Engineer: The target is an SDR family NAD(P)-dependent oxidoreductase from Actinomycetes.
Target sequence: MKIEGASSIVTGGAGGFGEAMVRRLVGAGSKVVIAGLAEDRGKALADYLGDAARFVLTDVTNEESVGAAVAAASELGPLRVAVIVHGGPAAGAQPQWRALPACDL
Starting antibody, VH then VL, each chain numbered sequentially: VH: QVQLVQSGAEVKKPGSSVKVSCKASGGIFRDYSISWVRQAPGQGLEWMGGIILKKDTTNYAQKFQGRVTITADESTSTAYMELSSLRSEDTAVYYCARIPQGKEFGYNLDVWGQGTMVTVSS VL: QSVLTQPPSVSGAPGQRVTISCTGGNSDIGDGVFVHWYQQLPGAAPKLLIYGENKRPSGVPDRFSGSQSGTSASLAITGLQADDEADYYCQSVDILEKVLFFGGGTQLTVL

Structure prediction before any mutation:
Amino acid sequence: MKIEGASSIVTGGAGGFGEAMVRRLVGAGSKVVIAGLAEDRGKALADYLGDAARFVLTDVTNEESVGAAVAAASELGPLRVAVIVHGGPAAGAQPQWRALPACDL
Amino acid sequence: QVQLVQSGAEVKKPGSSVKVSCKASGGIFRDYSISWVRQAPGQGLEWMGGIILKKDTTNYAQKFQGRVTITADESTSTAYMELSSLRSEDTAVYYCARIPQGKEFGYNLDVWGQGTMVTVSS
Amino acid sequence: QSVLTQPPSVSGAPGQRVTISCTGGNSDIGDGVFVHWYQQLPGAAPKLLIYGENKRPSGVPDRFSGSQSGTSASLAITGLQADDEADYYCQSVDILEKVLFFGGGTQLTVL
């Protein structure tokens, strides 16, 4: 997947599969918003990735909070990818990957 | 292009200290992160610590905590590594290496100095 | 403690393919962390060979390739040449402690 110049948002992006998706999207040339509640790990991952990533504290059950994460992704570039990581804190995540169909990819 | 040139070989006695310099040329020095890596004869690479100039922060490998000090002088574009309380097992080649700033592929060491041999003997 | 395990040595004949593995636990090769590879020719400083899992710096031929899956990374060398005889190191990072660490190194011998 080639998404250079675009942005992505990954919910649950500071844990398990979410981090792997962040890495893959950055490797493909995307800027990434790491969205979630894992503040220590999420900030560390964003700092590690430098200009390619940004952590946004996000409660996925809160519409205003999700809106802020989406706005942050849009500031980094055209939002083309959203990765939604489902699952509890200890569970193996059951990720749902979605390209945003209305966007040019 | 970015180059890192290190100070010359040193022979030291046990219990003393050594300070190795690493002069950078090319690029904007404050944008650099500099790591120090050593290699004992016949051994592998061992990361000692590094300095992130923009953040004025240093990080050290646990093994060297308390014995190593990494500093930098922006006016001369030079980083330093000082290792104290030297022992014979500190005999090694000491390298400095740059981590590129603003990297989406973080903490790779893309430019290396030529190495500085430090021999600790009585 | 962060540990990256590499085979101590590998060998191959000219023209053949070899791989060098680099394995660790989740804290050693984290899911969000890139693995980098270094080549050290005899008597020389190390040089960056592969970065960001699978990217090559300018001047590194495409017969060197990297991959990363789970807690493992692999360096592949195809079309093996005598000049490939060197030590190879993988490297990862602990992003919480901001500490870099290397694998133990692999000595490649070209038969």

Analyst: No laboratory measurements stand behind what follows: the structures and the binding effects are all computational predictions.

Engineer: First step, in CDR-H3. If we make VH E104→R, do we lose predicted affinity?

Analyst: No, the model expects a gain, so R104 is carried forward. E104 only grazes the target's V26, L49 and A52. R104 settles against A52, and the neighbouring VH K103 now forms a salt bridge with the target's D47 and hydrogen-bonds to its backbone. A likely reason is that removing the acid beside K103 frees that lysine to pair with the target's acid.

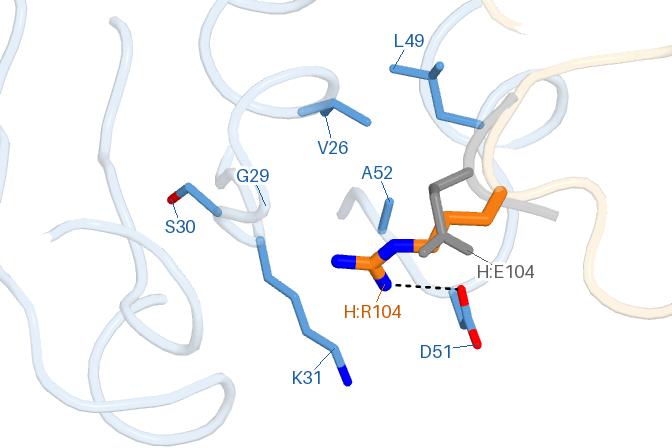
VH E104→R, with the old side chain in gray, the new one in orange and the target's V26, G29, S30, K31, L49, D51 and A52 in blue. Each close-up shows one of several predicted models, with close polar atoms joined by dashes; the text goes by what most predictions agree on, which may be fewer bonds.

Engineer: Next, VH I99→S, at the start of the same loop. Does it improve predicted binding to the target?

Analyst: Yes, it is predicted to bind better, and S99 joins the best design so far. Neither side chain holds a lasting contact with the target, so any benefit is indirect. Elsewhere in CDR-H3, K103 swaps its D47 contacts for a salt bridge with the target's D51, R104 reaches V26, and F105 rests on G27. Perhaps the smaller, polar serine lets the loop settle differently, but the contacts don't prove it.

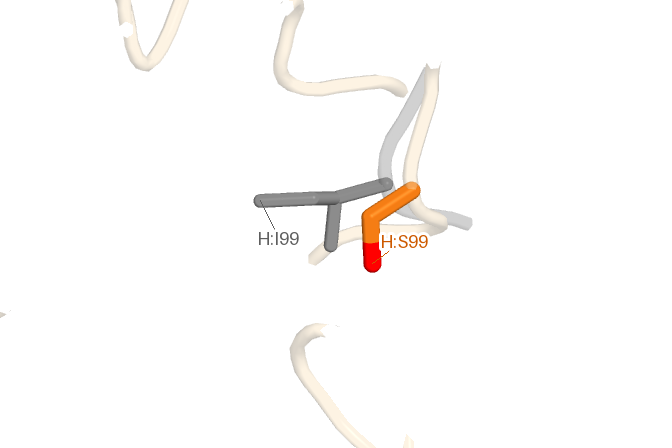
VH I99→S, where no target residue is close enough to be drawn.

Engineer: Now back to position 104. Is predicted binding worse or better with VH R104→M?

Analyst: Worse, by the prediction, so arginine stays. In the best design so far, the R104 side chain hydrogen-bonds to the backbone of the target's V26 and lies against V26, G29 and A52. M104 still touches V26 and A52 but loses the hydrogen bond and G29. Two links to the target's D51 also vanish: the backbone hydrogen bond from VH G102 and the salt bridge from K103. The probable reason is that methionine, uncharged and nonpolar, can't replace arginine's polar contact.

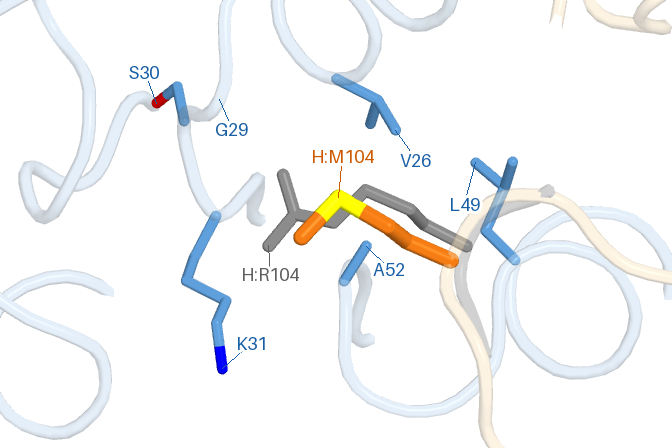
VH R104→M beside the target's V26, G29, S30, K31, L49 and A52.

Engineer: This step pairs two changes, VH G102→P in CDR-H3 and VL I95→R in CDR-L3. How does the pair look for predicted binding?

Analyst: Poor: predicted binding deteriorates sharply, and neither change is kept. G102 shares a backbone-to-backbone hydrogen bond with the target's D51; P102 only touches that residue. I95 sits among the target's R41, A44, L45 and Y48. R95 gains a salt bridge with E19, but it brings a positive charge close to R41 and loses A44. K103 also shifts from D51 to D47 and Y48, while R104 and F105 lose their contacts with V26 and G27. Proline's lack of a backbone N–H and the repulsion at R41 could both contribute, and this pair can't apportion the damage.

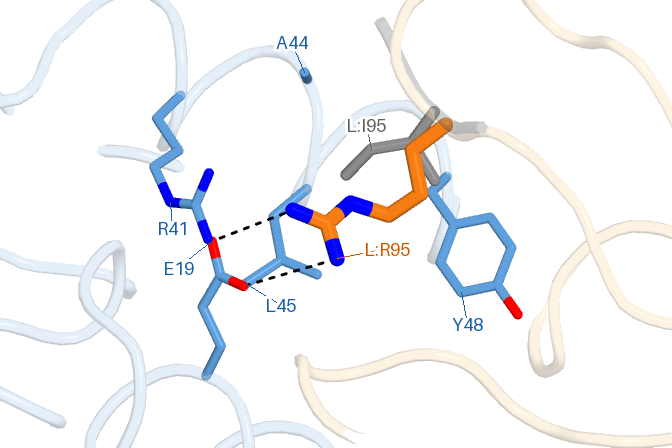
VL I95→R beside the target's E19, R41, A44, L45 and Y48.

Engineer: On to CDR-H1. If we make VH I28→T, do we lose predicted affinity?

Analyst: No, predicted affinity is about the same, and the best design so far stands with I28. Neither isoleucine nor threonine makes a lasting contact with the target. That fits a position away from the interface, where a swap of side chain has little to act on.

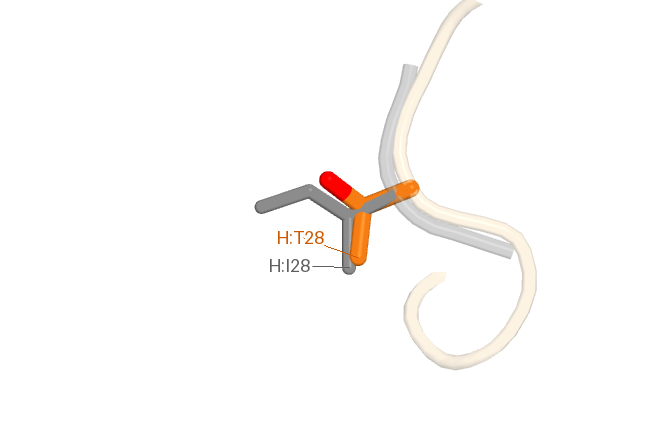
VH I28→T, where no target residue is close enough to be drawn.

Engineer: Another pair: VH Q101→E in CDR-H3 and VL E53→D in CDR-L2. Does it improve predicted binding to the target?

Analyst: Yes, the pair is predicted to bind better, and both changes are carried forward. The contacts don't explain why. Position 101 has no lasting target contact before or after. At VL 53, the shorter aspartate keeps glutamate's salt bridge with the target's R23. Nearby, VL D31 loses its contact with A20 and now lies close to the target's E19, a like charge that should not help. The gain belongs to the pair, since neither change is tested alone.

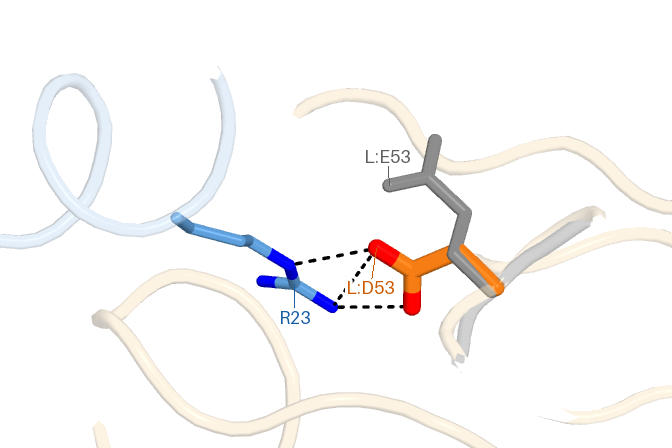
VL E53→D beside the target's R23.

Engineer: Is predicted binding worse or better with VH K55→R in CDR-H2 together with VH R104→L?

Analyst: Much worse, by the prediction, so K55 and R104 both remain. R55 keeps lysine's salt bridge with the target's D47. L104 holds on to V26 only, whereas the R104 side chain hydrogen-bonds to the backbone of V26, G29 and S30 and also touches G29 and A52. The G102 and K103 links to D51 go too. The contacts point towards leucine, which has no polar group to make those hydrogen bonds, but the pair alone doesn't settle it.

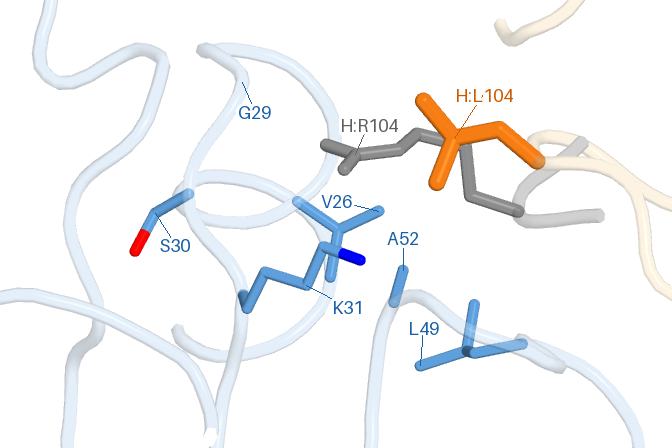
VH R104→L beside the target's V26, G29, S30, K31, L49 and A52.

Engineer: How does VH G102→H look for predicted binding?

Analyst: Unfavourable: binding is predicted to weaken, and glycine is retained. G102's backbone hydrogen bond with the target's D51 disappears, leaving H102 with only a slight touch there, and K103 loses its salt bridge with the same residue. VL D31 gains contacts with G16 and A20 and moves away from E19, yet that doesn't rescue the design. The bulk of histidine probably keeps the loop from coming as close as glycine allows.

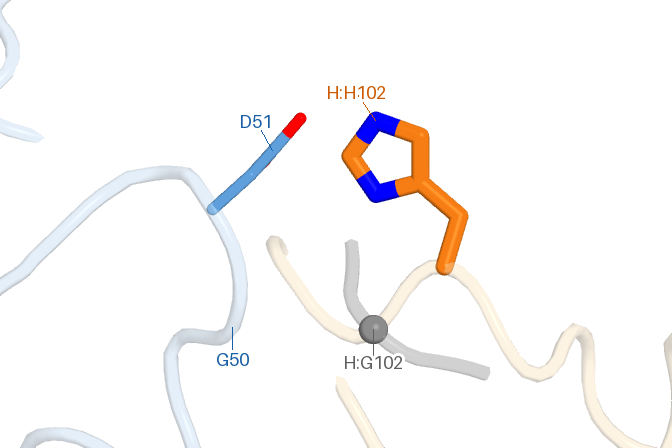
VH G102→H beside the target's G50 and D51.

Engineer: Back to CDR-L2. If we make VL D53→Y, do we lose predicted affinity?

Analyst: Yes, a large loss is predicted, and D53 stays. Its salt bridge with the target's R23 is gone, and Y53 makes only slight contact with that arginine. VL F34 also loses L49, while D31 gains G16. The simplest reading is charge: neutral tyrosine can't pair with R23 as an acid does.

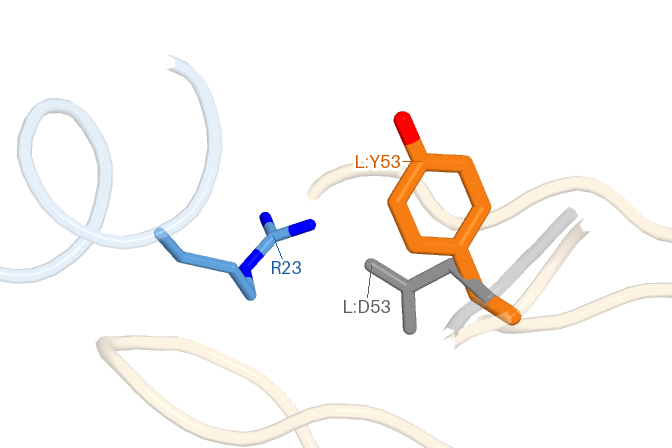
VL D53→Y beside the target's R23.

Engineer: Two changes again, VH R104→Y and VL K98→V, the second in CDR-L3. Does the pair improve predicted binding to the target?

Analyst: No, it makes predicted binding far worse, and the best design so far is unchanged. Y104 lies against the target's K31 and A52 but loses arginine's hydrogen bonds to the backbone of V26, G29 and S30. V98 has no lasting contact, whereas K98 forms a salt bridge with D47. K103's salt bridge with D51 is lost as well. New contacts from VL K55 to G27 and VL L96 to R41 don't compensate. Both changes remove a positive charge that was in use, so the blame can't be divided.

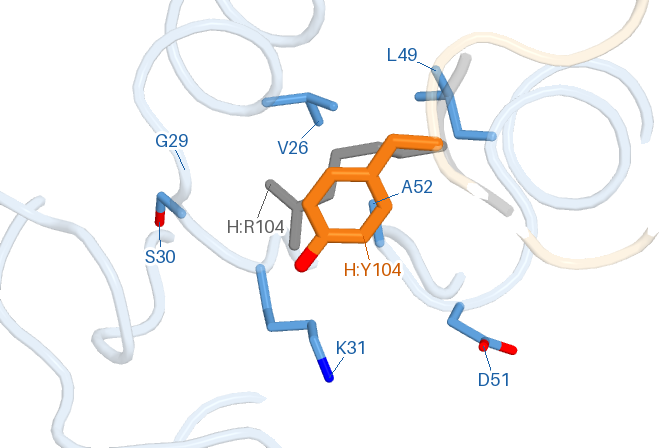
VH R104→Y beside the target's V26, G29, S30, K31, L49, D51 and A52.

Engineer: Is predicted binding worse or better with VL G32→S in CDR-L1?

Analyst: Worse, according to the prediction, so G32 stays. The contacts alone don't explain it: G32 makes a backbone hydrogen bond to the target's E19, while S32 still hydrogen-bonds to E19 and adds contact with E19 and L45. One possibility is that even a small side chain is unwelcome in such a close spot.

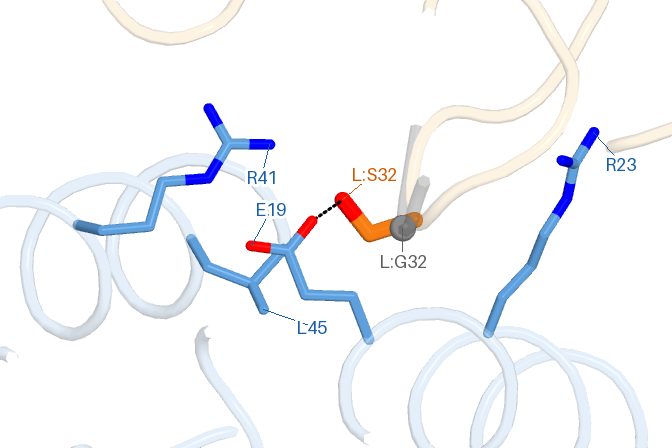
VL G32→S beside the target's E19, R23, R41 and L45.

Engineer: How does VH G106→Y, made together with VL D31→K, look for predicted binding?

Analyst: Unpromising: binding is predicted to be worse, and neither change is adopted. Y106 gains plenty, touching the target's Y48, L49 and G50 and hydrogen-bonding to the backbone of L49 and D51. But G102 and K103 lose their links to D51, and R104 loses its hydrogen bond to S30. In CDR-L1, K31 keeps the backbone hydrogen bond to R23 and the contact with E19 but gives up D31's salt bridge with R41, which VL D28 picks up instead. Bulky Y106 may displace the rest of its loop, though the pair leaves each change's share open.

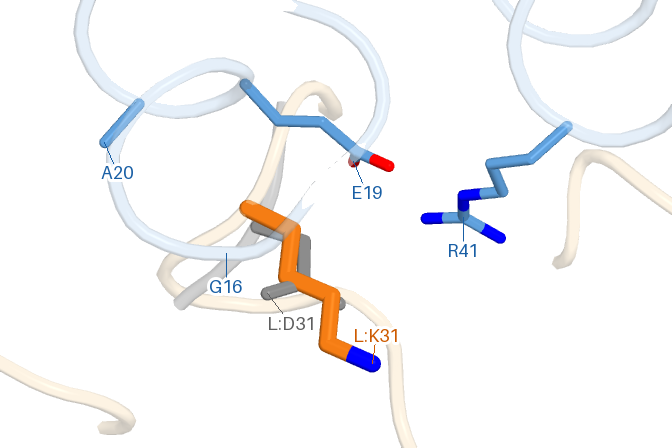
VL D31→K beside the target's G16, E19, A20 and R41.

Engineer: Now VH K55→R by itself. If we make it, do we lose predicted affinity?

Analyst: No, predicted affinity is essentially kept, though with no gain K55 stays in the best design so far. Either side chain forms the salt bridge with the target's D47, as expected when one positive charge replaces another. It also makes R104→L the likelier source of the large loss when those two changes were paired.

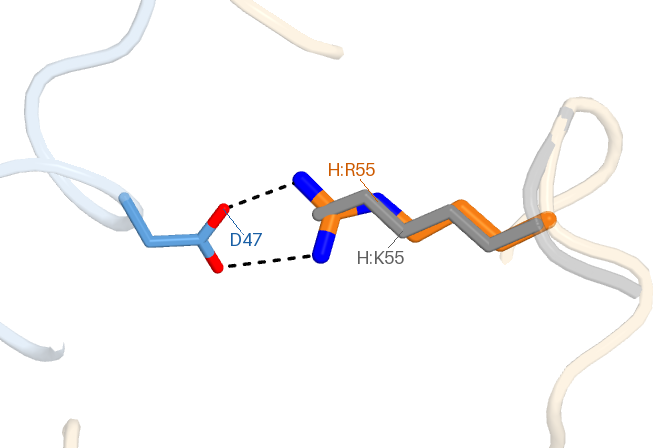
VH K55→R beside the target's D47.

Engineer: Does VL F34→W, in CDR-L1, improve predicted binding to the target?

Analyst: No, binding is predicted to be worse, and phenylalanine stays. F34 nestles among the target's R23, V26, G27, Y48 and L49. W34 loses G27 and L49, though its backbone hydrogen bond to Y48 survives. Around it, D53 loses its salt bridge with R23 and VL K55 its hydrogen bond to the backbone of G27. Tryptophan is probably too large for this pocket and pushes its neighbours out of place.

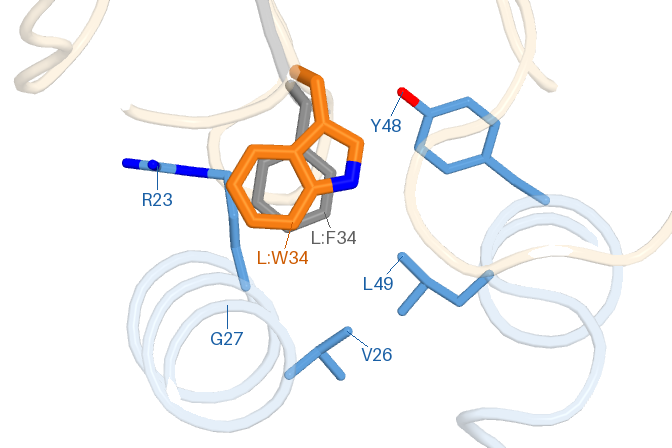
VL F34→W beside the target's R23, V26, G27, Y48 and L49.

Engineer: Is predicted binding worse or better with VH G102→S?

Analyst: Worse, by the prediction, so glycine holds its place. S102 loses the backbone hydrogen bond with the target's D51 and scarcely meets that residue. Serine is small, so it seems that any side chain here may be a handicap.

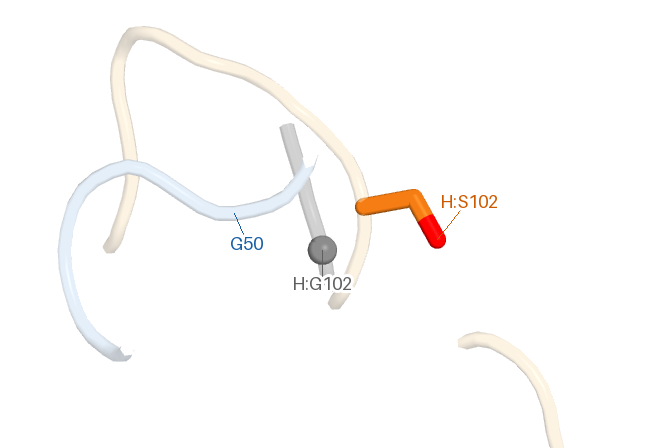
VH G102→S beside the target's G50.

Engineer: So which design comes out on top overall?

Analyst: The one carrying VH I99→S, Q101→E and E104→R, with VL E53→D. It is predicted to bind far better than the starting antibody.
Final antibody, VH then VL: VH: QVQLVQSGAEVKKPGSSVKVSCKASGGIFRDYSISWVRQAPGQGLEWMGGIILKKDTTNYAQKFQGRVTITADESTSTAYMELSSLRSEDTAVYYCARSPEGKRFGYNLDVWGQGTMVTVSS VL: QSVLTQPPSVSGAPGQRVTISCTGGNSDIGDGVFVHWYQQLPGAAPKLLIYGDNKRPSGVPDRFSGSQSGTSASLAITGLQADDEADYYCQSVDILEKVLFFGGGTQLTVL

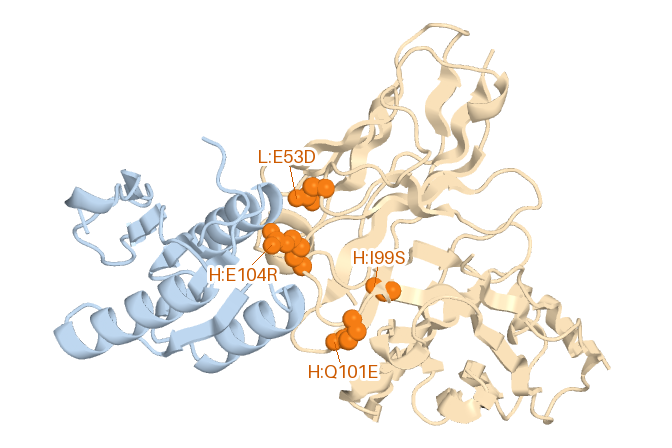
The whole final complex, with the target in pale blue, the binder in pale orange and the side chains that differ from the start as orange spheres.

Engineer: What does this target want from a binder?

Analyst: In CDR-H3, the predictions favor arginine at VH 104, where its side chain can hydrogen-bond to the backbone of V26, G29 and S30. Glutamate and methionine both rank lower there, and leucine and tyrosine fail badly, though only in pairs. Keep glycine at VH 102, beside D51: serine and histidine each weaken predicted binding, and proline falls within a poor pair. VH 55 needs a positive charge for D47, and lysine or arginine will do.

On the light chain, give R23 an acid at VL 53, and keep phenylalanine at VL 34 and glycine at VL 32. Hydrophobic I95, K98 facing D47 and D31 facing R41 also look worth keeping, but each was changed only alongside another residue, so that advice is less certain.

Avoid placing positive charge near R41, giving up a salt bridge for a neutral side chain, or adding bulk where the loops sit close. And don't judge by contacts alone: Y106 and S32 both add some, yet the designs carrying them are predicted to bind worse, while S99 touches nothing and comes with a gain.